The surface we are looking at is built from helices, with leucines and valines lying among acidic side chains and a couple of aromatic rings. It belongs to a bacterial bAvd-like domain-containing protein, and our binder is a nanobody.

Here is the target: MAQAEHLPIYKASYDLCLYLEQVVQGFSRYHKYSLGADLRDGARRVLKLVVRANSRRDKAPVLLEIREEAEELKVVLRLCQDVKAFPNFNSFEHAIRQMTEIAKQNEGWLKSQRQDHGQSRRAMPEGPATPGVP

And here is the starting nanobody: EVQLVESGGGLVQPGRSLTLSCAASGFTVSTYPMTWYRQAPGKQRELVAFIFRELTYYADSVKGRFTISRDNAKNSIYLQMNSLRPEDTALYYCAALKLGGSVDRGDADYWGQGTQVTVSS

Predicted starting complex, target first:
């Protein structure tokens, strides 16, 4: 545990957990125990995975799991903002900035774990033409 | 070629149930935040339900009555609508949202054409 506490990603993940505990207390009842719980639980899962990655010799599988959790948490954060669960834009902006920093550090950590630079980028669907609206 | 095709709409009496389907081709639904929207004539589009991985969300007006689900084998999402009310009358359509895009503004890569649901006695 002491070694994990020195990692920047641990500090960032821990700070996000604390922040969301405080902010979610201000969510309306409708959101506090639904989307609010999803936010708090998601941030806690990221922190737990950071600790696990630090304790593993082969970190890549855990770091890929952190990537997936970070993507999900960003989706939840955006949804919370769009449905007005956050009390103001600044509270959302702080959370999304913290999550983005965690995701960035995770990608750096994953890169340092890989010895083979021949990894192909996963192909994403091309941005579609303007979607049809019903 | 990418398509989203809704089905299962119809005319039903208040209090009855309907299941809507949204079948996707050309992409994998499990990799997108997927939504159901609805729009009644003269009204703004509104979010009905949302699913991404294990996360689900419902508009307050349908929570407890509607259930969104995903079947990865059929590459489809569903909307189970119970206890239908006349206020649920609308064109229902699904969308595959951009990751990180606005749900409220409907920032989607793909849209369906919609299926009509009419709740009337």
């Amino acid at each position: 545990m002491a070694q994990a506490e020195h990692l920047p990603i641990y500090k960032a993940s821990y700070d996000l957990c604390l922040y969301l505990e405080q902010v979610v207390q201000g969510f309306s009842r409708y959101h506090k125990y639904s989307l609010g719980a999803d936010l708090r639980d998601g941030a806690r899962r990221v922190l737990k995975l950071v600790v696990r990655a630090n304790s593993r010799r082969d970190k890549a599988p855990v770091l890929l799991e952190i990537r997936e959790e970070a993507e999900e948490l960003k989706v939840v954060l955006r949804l919370c903002q769009d449905v007005k669960a956050f009390p103001n834009f600044n509270s959302f902006e702080h959370a999304i900035r913290q999550m983005t920093e965690i995701a960035k550090q995770n990608e750096g950590w994953l890169k340092s774990q890989r010895q083979d630079h021949g990894q192909s980028r996963r192909a994403m669907p091309e941005g579609p033409a303007t979607p049809g609206v019903p | 070629e990418v398509q989203l095709v809704e089905s299962g709409g119809g005319l039903v009496q208040p209090g009855r149930s309907l299941t809507l389907s949204c079948a996707a081709s050309g992409f994998t639904v499990s990799t997108y935040p997927m939504t159901w929207y609805r729009q009644a004539p003269g009204k703004q589009r509104e979010l009905v339900a949302f699913i991404f991985r294990e996360l689900t969300y419902y508009a307050d007006s349908v929570k407890g009555r509607f259930t969104i689900s995903r079947d990865n084998a059929k590459n489809s999402i569903y909307l189970q609508m119970n206890s239908l009310r006349p206020e649920d009358t609308a064109l229902y359509y699904c969308a595959a949202l951009k990751l990180g895009g606005s749900v409220d503004r409907g920032d989607a890569d793909y849209w369906g054409q919609g299926t009509q649901v009419t709740v009337s006695s």

Every structure and outcome you will meet is a computed prediction, and none comes from an assay. Numbering runs sequentially along each chain, without an antibody scheme. We compare each mutant with the best design so far, the template, beginning with one that has no reliably placed binding pose.

## Mutant 1: L55A/G101W

We begin with L55A in the nanobody's CDR2 and G101W in CDR3, and the pair ranks lower. One side chain shrinks while a flexible glycine becomes bulky, but neither design docks convincingly, so contacts cannot tell us why.

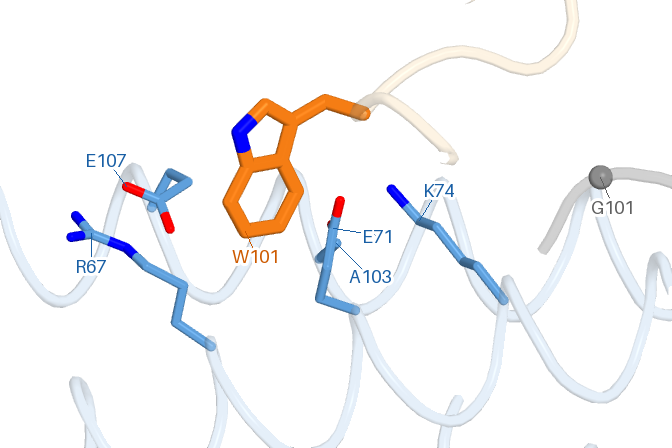
G101W near target R67, E71, K74, A103 and E107 (blue), with the old side chain gray, the new one orange and the old binder laid onto the new pose. Throughout, dashed lines are the polar contacts of just the one model drawn; the discussion ignores those that don't recur across predictions.

## Mutant 2: L99Y/G101K

L99Y/G101K is disfavored by the calculation. CDR3 gains a ring and a positive charge, yet there is still no dependable interface to inspect. We keep the starting sequence.

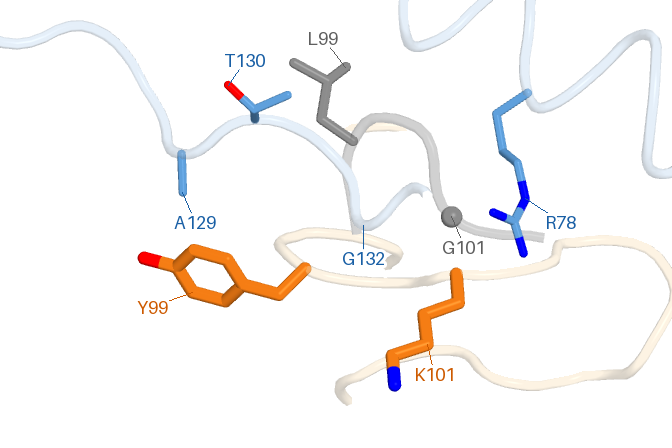
L99Y/G101K near target R78, A129, T130 and G132, with the old binder laid onto the new pose.

## Mutant 3: L55T/L99R

With L55T/L99R, the modelled interface improves and a definite pose appears. Binder T55 rests against target V76, while binder R99 forms a salt bridge with target E68 and lies against V75. Arginine plausibly suits this spot because it offers a charged tip on a long, nonpolar stem. We cannot divide the credit, and both changes enter the template.

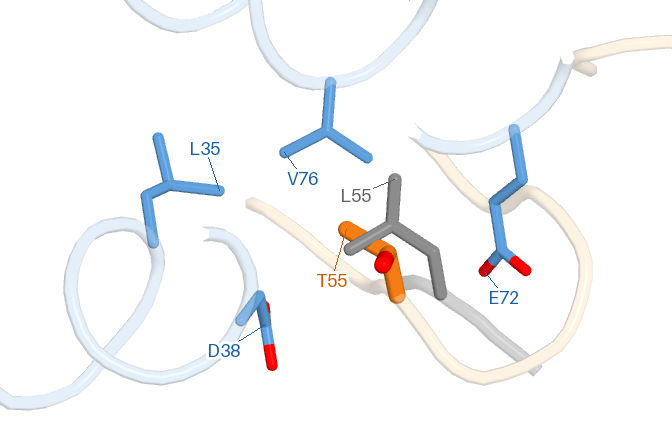
L55T with target L35, D38, E72 and V76.

## Mutant 4: V103H

V103H ranks far lower. The template's valine touches target L79, and its backbone hydrogen-bonds to D82. With histidine, the pose becomes uncertain, perhaps because a larger, polar ring fits poorly against that leucine.

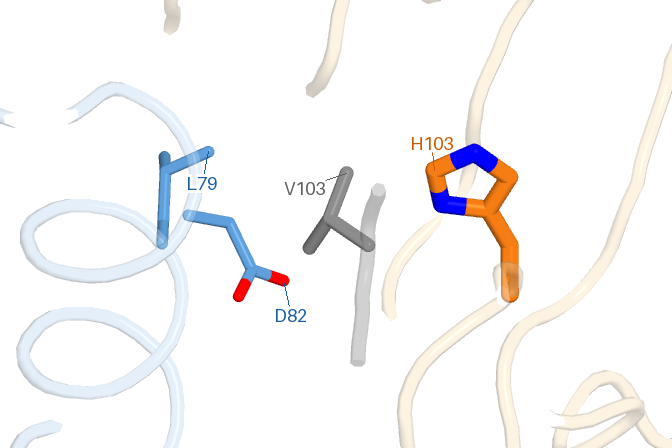
V103H laid onto the template's pose, with target L79 and D82.

## Mutant 5: F50I/Y57H

F50I/Y57H is predicted to weaken binding greatly. Binder F50 sits against target V75 and L79, and binder Y57 spreads across target H31, L35, L79 and V83. The mutant has no trustworthy placement. Shrinking both side chains may uncover this largely hydrophobic patch, though we cannot blame either alone.

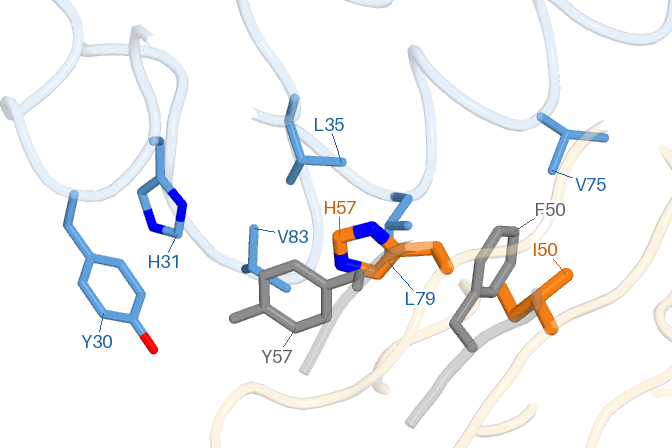
F50I/Y57H with target Y30, H31, L35, V75, L79 and V83.

## Mutant 6: R53H/Y57V

Under R53H/Y57V, the modelled interface deteriorates sharply, leaving no clear pose. In the template, R53 makes salt bridges to target E69 and E72. Histidine is shorter and mostly neutral, so it probably cannot replace them, and valine at binder position 57 offers much less surface than tyrosine.

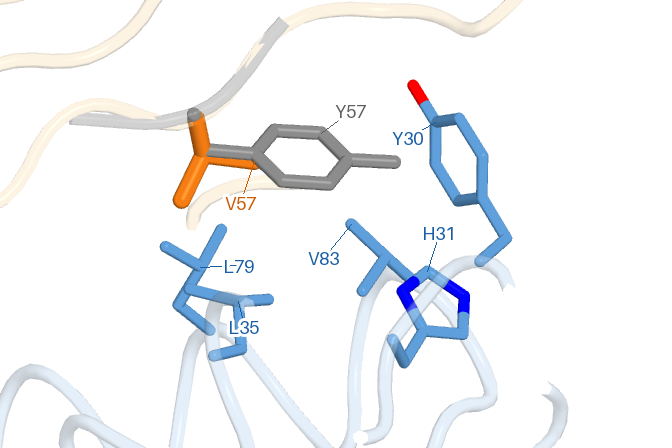
Y57V laid onto the template's pose, with target Y30, H31, L35, L79 and V83.

## Mutant 7: F52I

The calculation strongly disfavors F52I. The binder's phenylalanine lies against target E72 and V75, and with isoleucine the docking is unreliable. Both residues are hydrophobic, so the ring's reach and flat shape seem to matter.

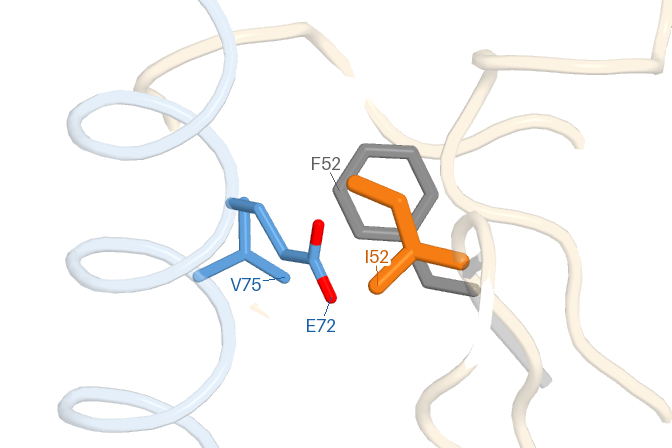
F52I with target E72 and V75.

## Mutant 8: F52Y/R53N

Now take F52Y/R53N, which ranks much lower and lacks a settled pose. It adds a hydroxyl to the ring beside target V75 and removes the charge paired with target E69 and E72. Either change could contribute.

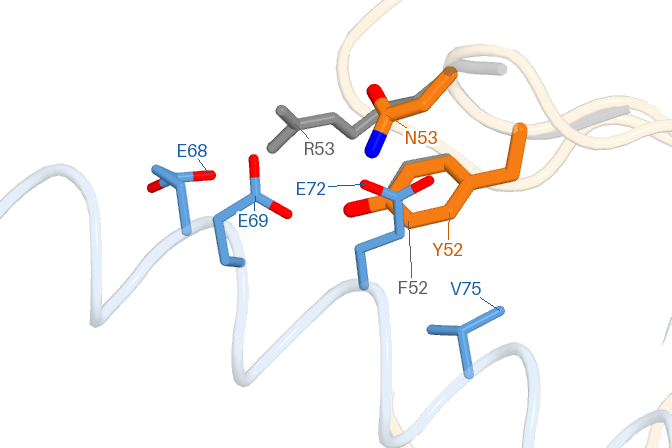
F52Y/R53N laid onto the template's pose, with target E68, E69, E72 and V75.

## Mutant 9: F52N

For F52N, predicted binding is far weaker, and the nanobody cannot be placed with confidence. A small, polar amide is presumably a poor substitute for the ring covering target E72 and V75.

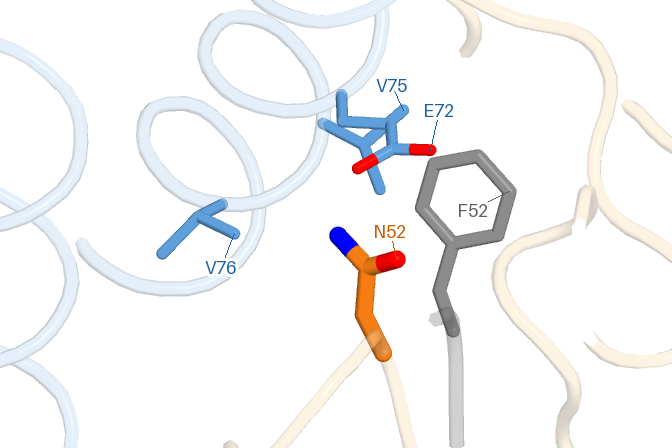
F52N with target E72, V75 and V76.

## Mutant 10: S102D

S102D is heavily disfavored. Binder S102 hydrogen-bonds to target D82, whereas the mutant has no well-defined pose. The likely reason is that aspartate replaces a hydrogen-bond donor with a negative charge facing another negative charge.

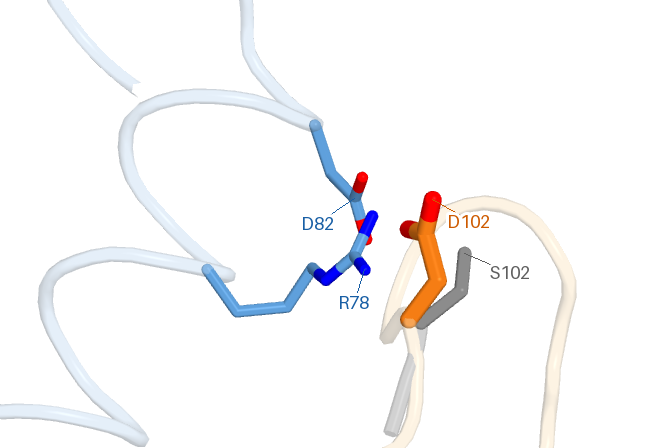
S102D laid onto the template's pose, with target R78 and D82.

## Mutant 11: D104V

D104V ranks higher. Old and new residues both touch target D82 and hydrogen-bond to it through the backbone, so the local contacts do not explain the gain. Removing an acid beside D82 may relieve repulsion. Elsewhere, binder T55 and the backbone of binder E54 gain hydrogen bonds to target E72. We carry V104 forward.

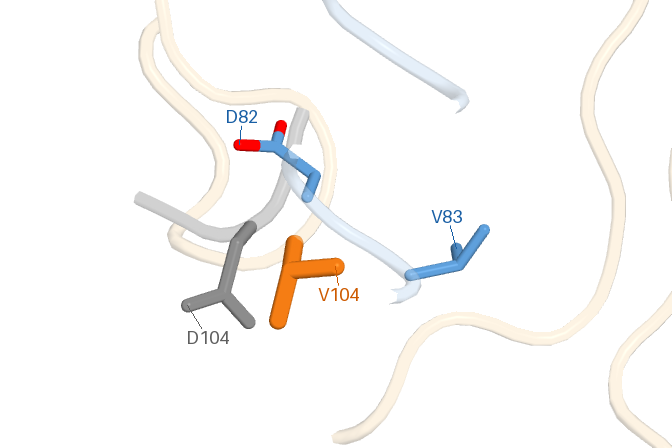
D104V with target D82 and V83.

## Mutant 12: F52Y

With F52Y alone, the modelled interface deteriorates. Tyrosine meets target E72 and V75 just as phenylalanine does, so no lost contact accounts for it. Its hydroxyl may be costly to bury here, and the template keeps F52.

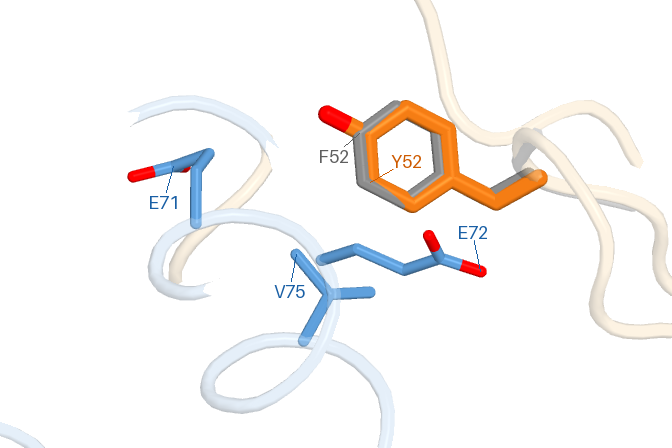
F52Y with target E71, E72 and V75.

## Mutant 13: E54K/Y57H

E54K/Y57H is predicted to strengthen binding greatly, and the pose shifts. Where binder E54 offers a backbone hydrogen bond to target E72, K54 lies against target D38 and D41, forming a salt bridge with the latter. Reversing the charge plausibly suits these acids. Binder H57 keeps the tyrosine's contacts with target Y30 and V83 but gives up H31, L35 and L79.

The neighbours adjust too. Binder P33 now reaches target L79, F52 adds target V76, and F50 trades target V75 for L35. Binder R53 loses a salt bridge to target E68, and T55 loses its hydrogen bond to E72. This pair of changes joins the template.

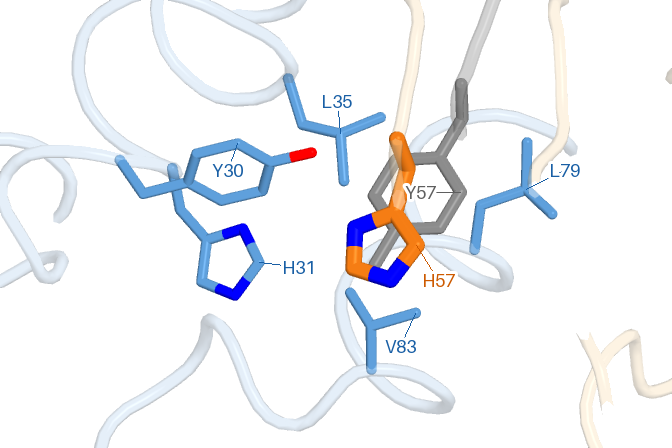
Y57H with target Y30, H31, L35, L79 and V83.

## Mutant 14: F52L/R99Y

F52L/R99Y falls far below the new template and has no convincing pose. Binder F52 by now spans target E72, V75, V76 and L79, which leucine probably covers less well. Tyrosine at binder position 99 cannot reproduce arginine's salt bridge to target E68. Both losses may matter.

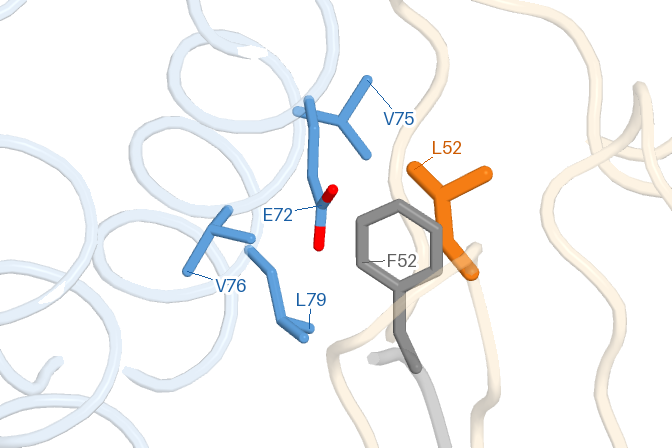
F52L with target E72, V75, V76 and L79.

## Mutant 15: T31S/H57Y

T31S/H57Y leaves the ranking essentially unchanged. Binder position 31, in CDR1, makes no persistent contact either way. Binder Y57 retains target Y30 and V83 and regains target H31, while K54 loses its packing against target D41. Since tyrosine returns at no apparent cost, we may infer that mutant 13 owes more to E54K, although that change is never tried alone. The template stays.

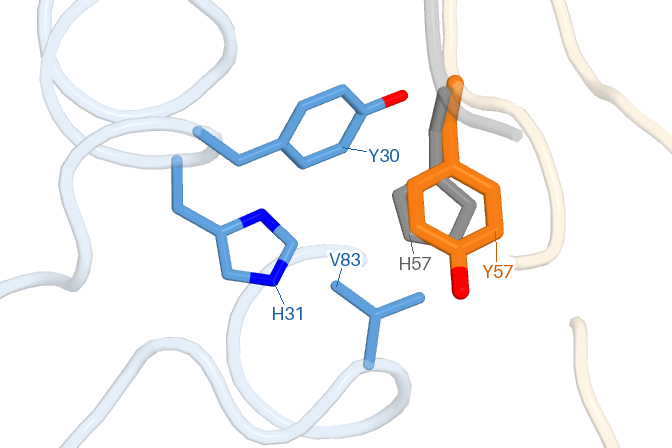
H57Y with target Y30, H31 and V83.

## Mutant 16: F52I/R53L

F52I/R53L is strongly disfavored, and its placement is uncertain. The template's R53 forms salt bridges with target D38, E69 and E72, which leucine cannot do. That probably compounds the loss of the binder's F52 ring, already costly by itself in mutant 7.

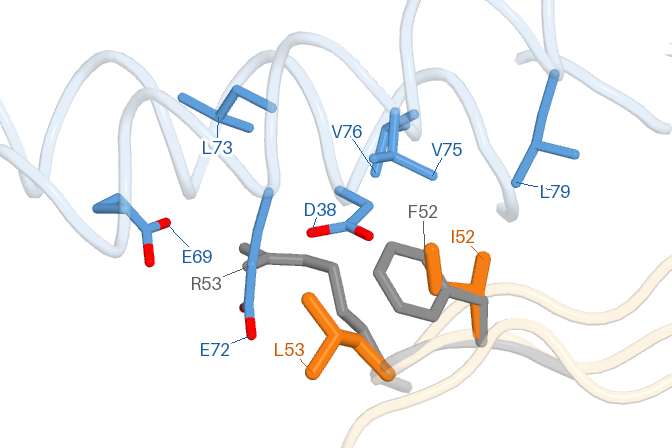
F52I/R53L laid onto the template's pose, with target D38, E69, E72, L73, V75, V76 and L79.

## What the target asks of a binder

The best design overall is mutant 13, carrying E54K/L55T/Y57H/L99R/D104V. It ranks far higher than the start, and its interface is predicted with confidence.

Here is its sequence: EVQLVESGGGLVQPGRSLTLSCAASGFTVSTYPMTWYRQAPGKQRELVAFIFRKTTHYADSVKGRFTISRDNAKNSIYLQMNSLRPEDTALYYCAALKRGGSVVRGDADYWGQGTQVTVSS

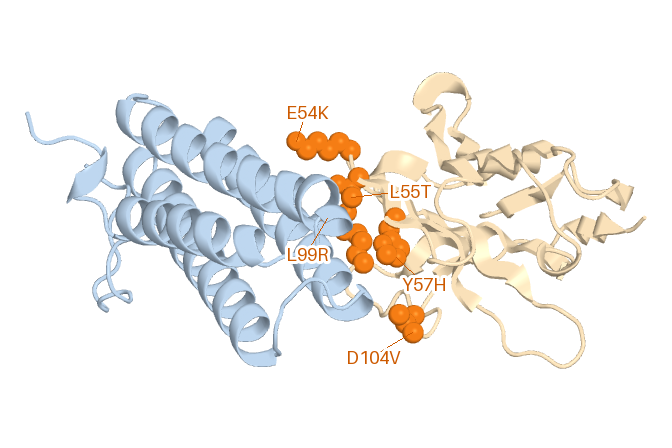
The whole final complex, with the target pale blue, the binder pale orange and side chains that differ from the start as orange spheres.

So what do the predictions favor? At the centre, they favor hydrophobic cover, with binder P33, F50 and F52 over target L35, V75, V76 and L79. Phenylalanine is preferred at 52, where isoleucine, asparagine and even tyrosine each rank lower.

Around that centre, they favor positive side chains facing the target's acids: R53 toward D38, E69 and E72, K54 toward D41, and R99 toward E68, though this evidence comes from paired changes. Binder T55 hydrogen-bonds to the backbone of target S34, and position 57 appears to accept histidine or tyrosine. Binder K63 and the backbone of Y58 also meet target Y30.

Near target D82, the calculation prefers a small hydrogen-bond donor at binder position 102 and valines at 103 and 104. It advises against acids at 102 or 104, histidine at 103, and combinations that strip away the arginines at 53 or 99.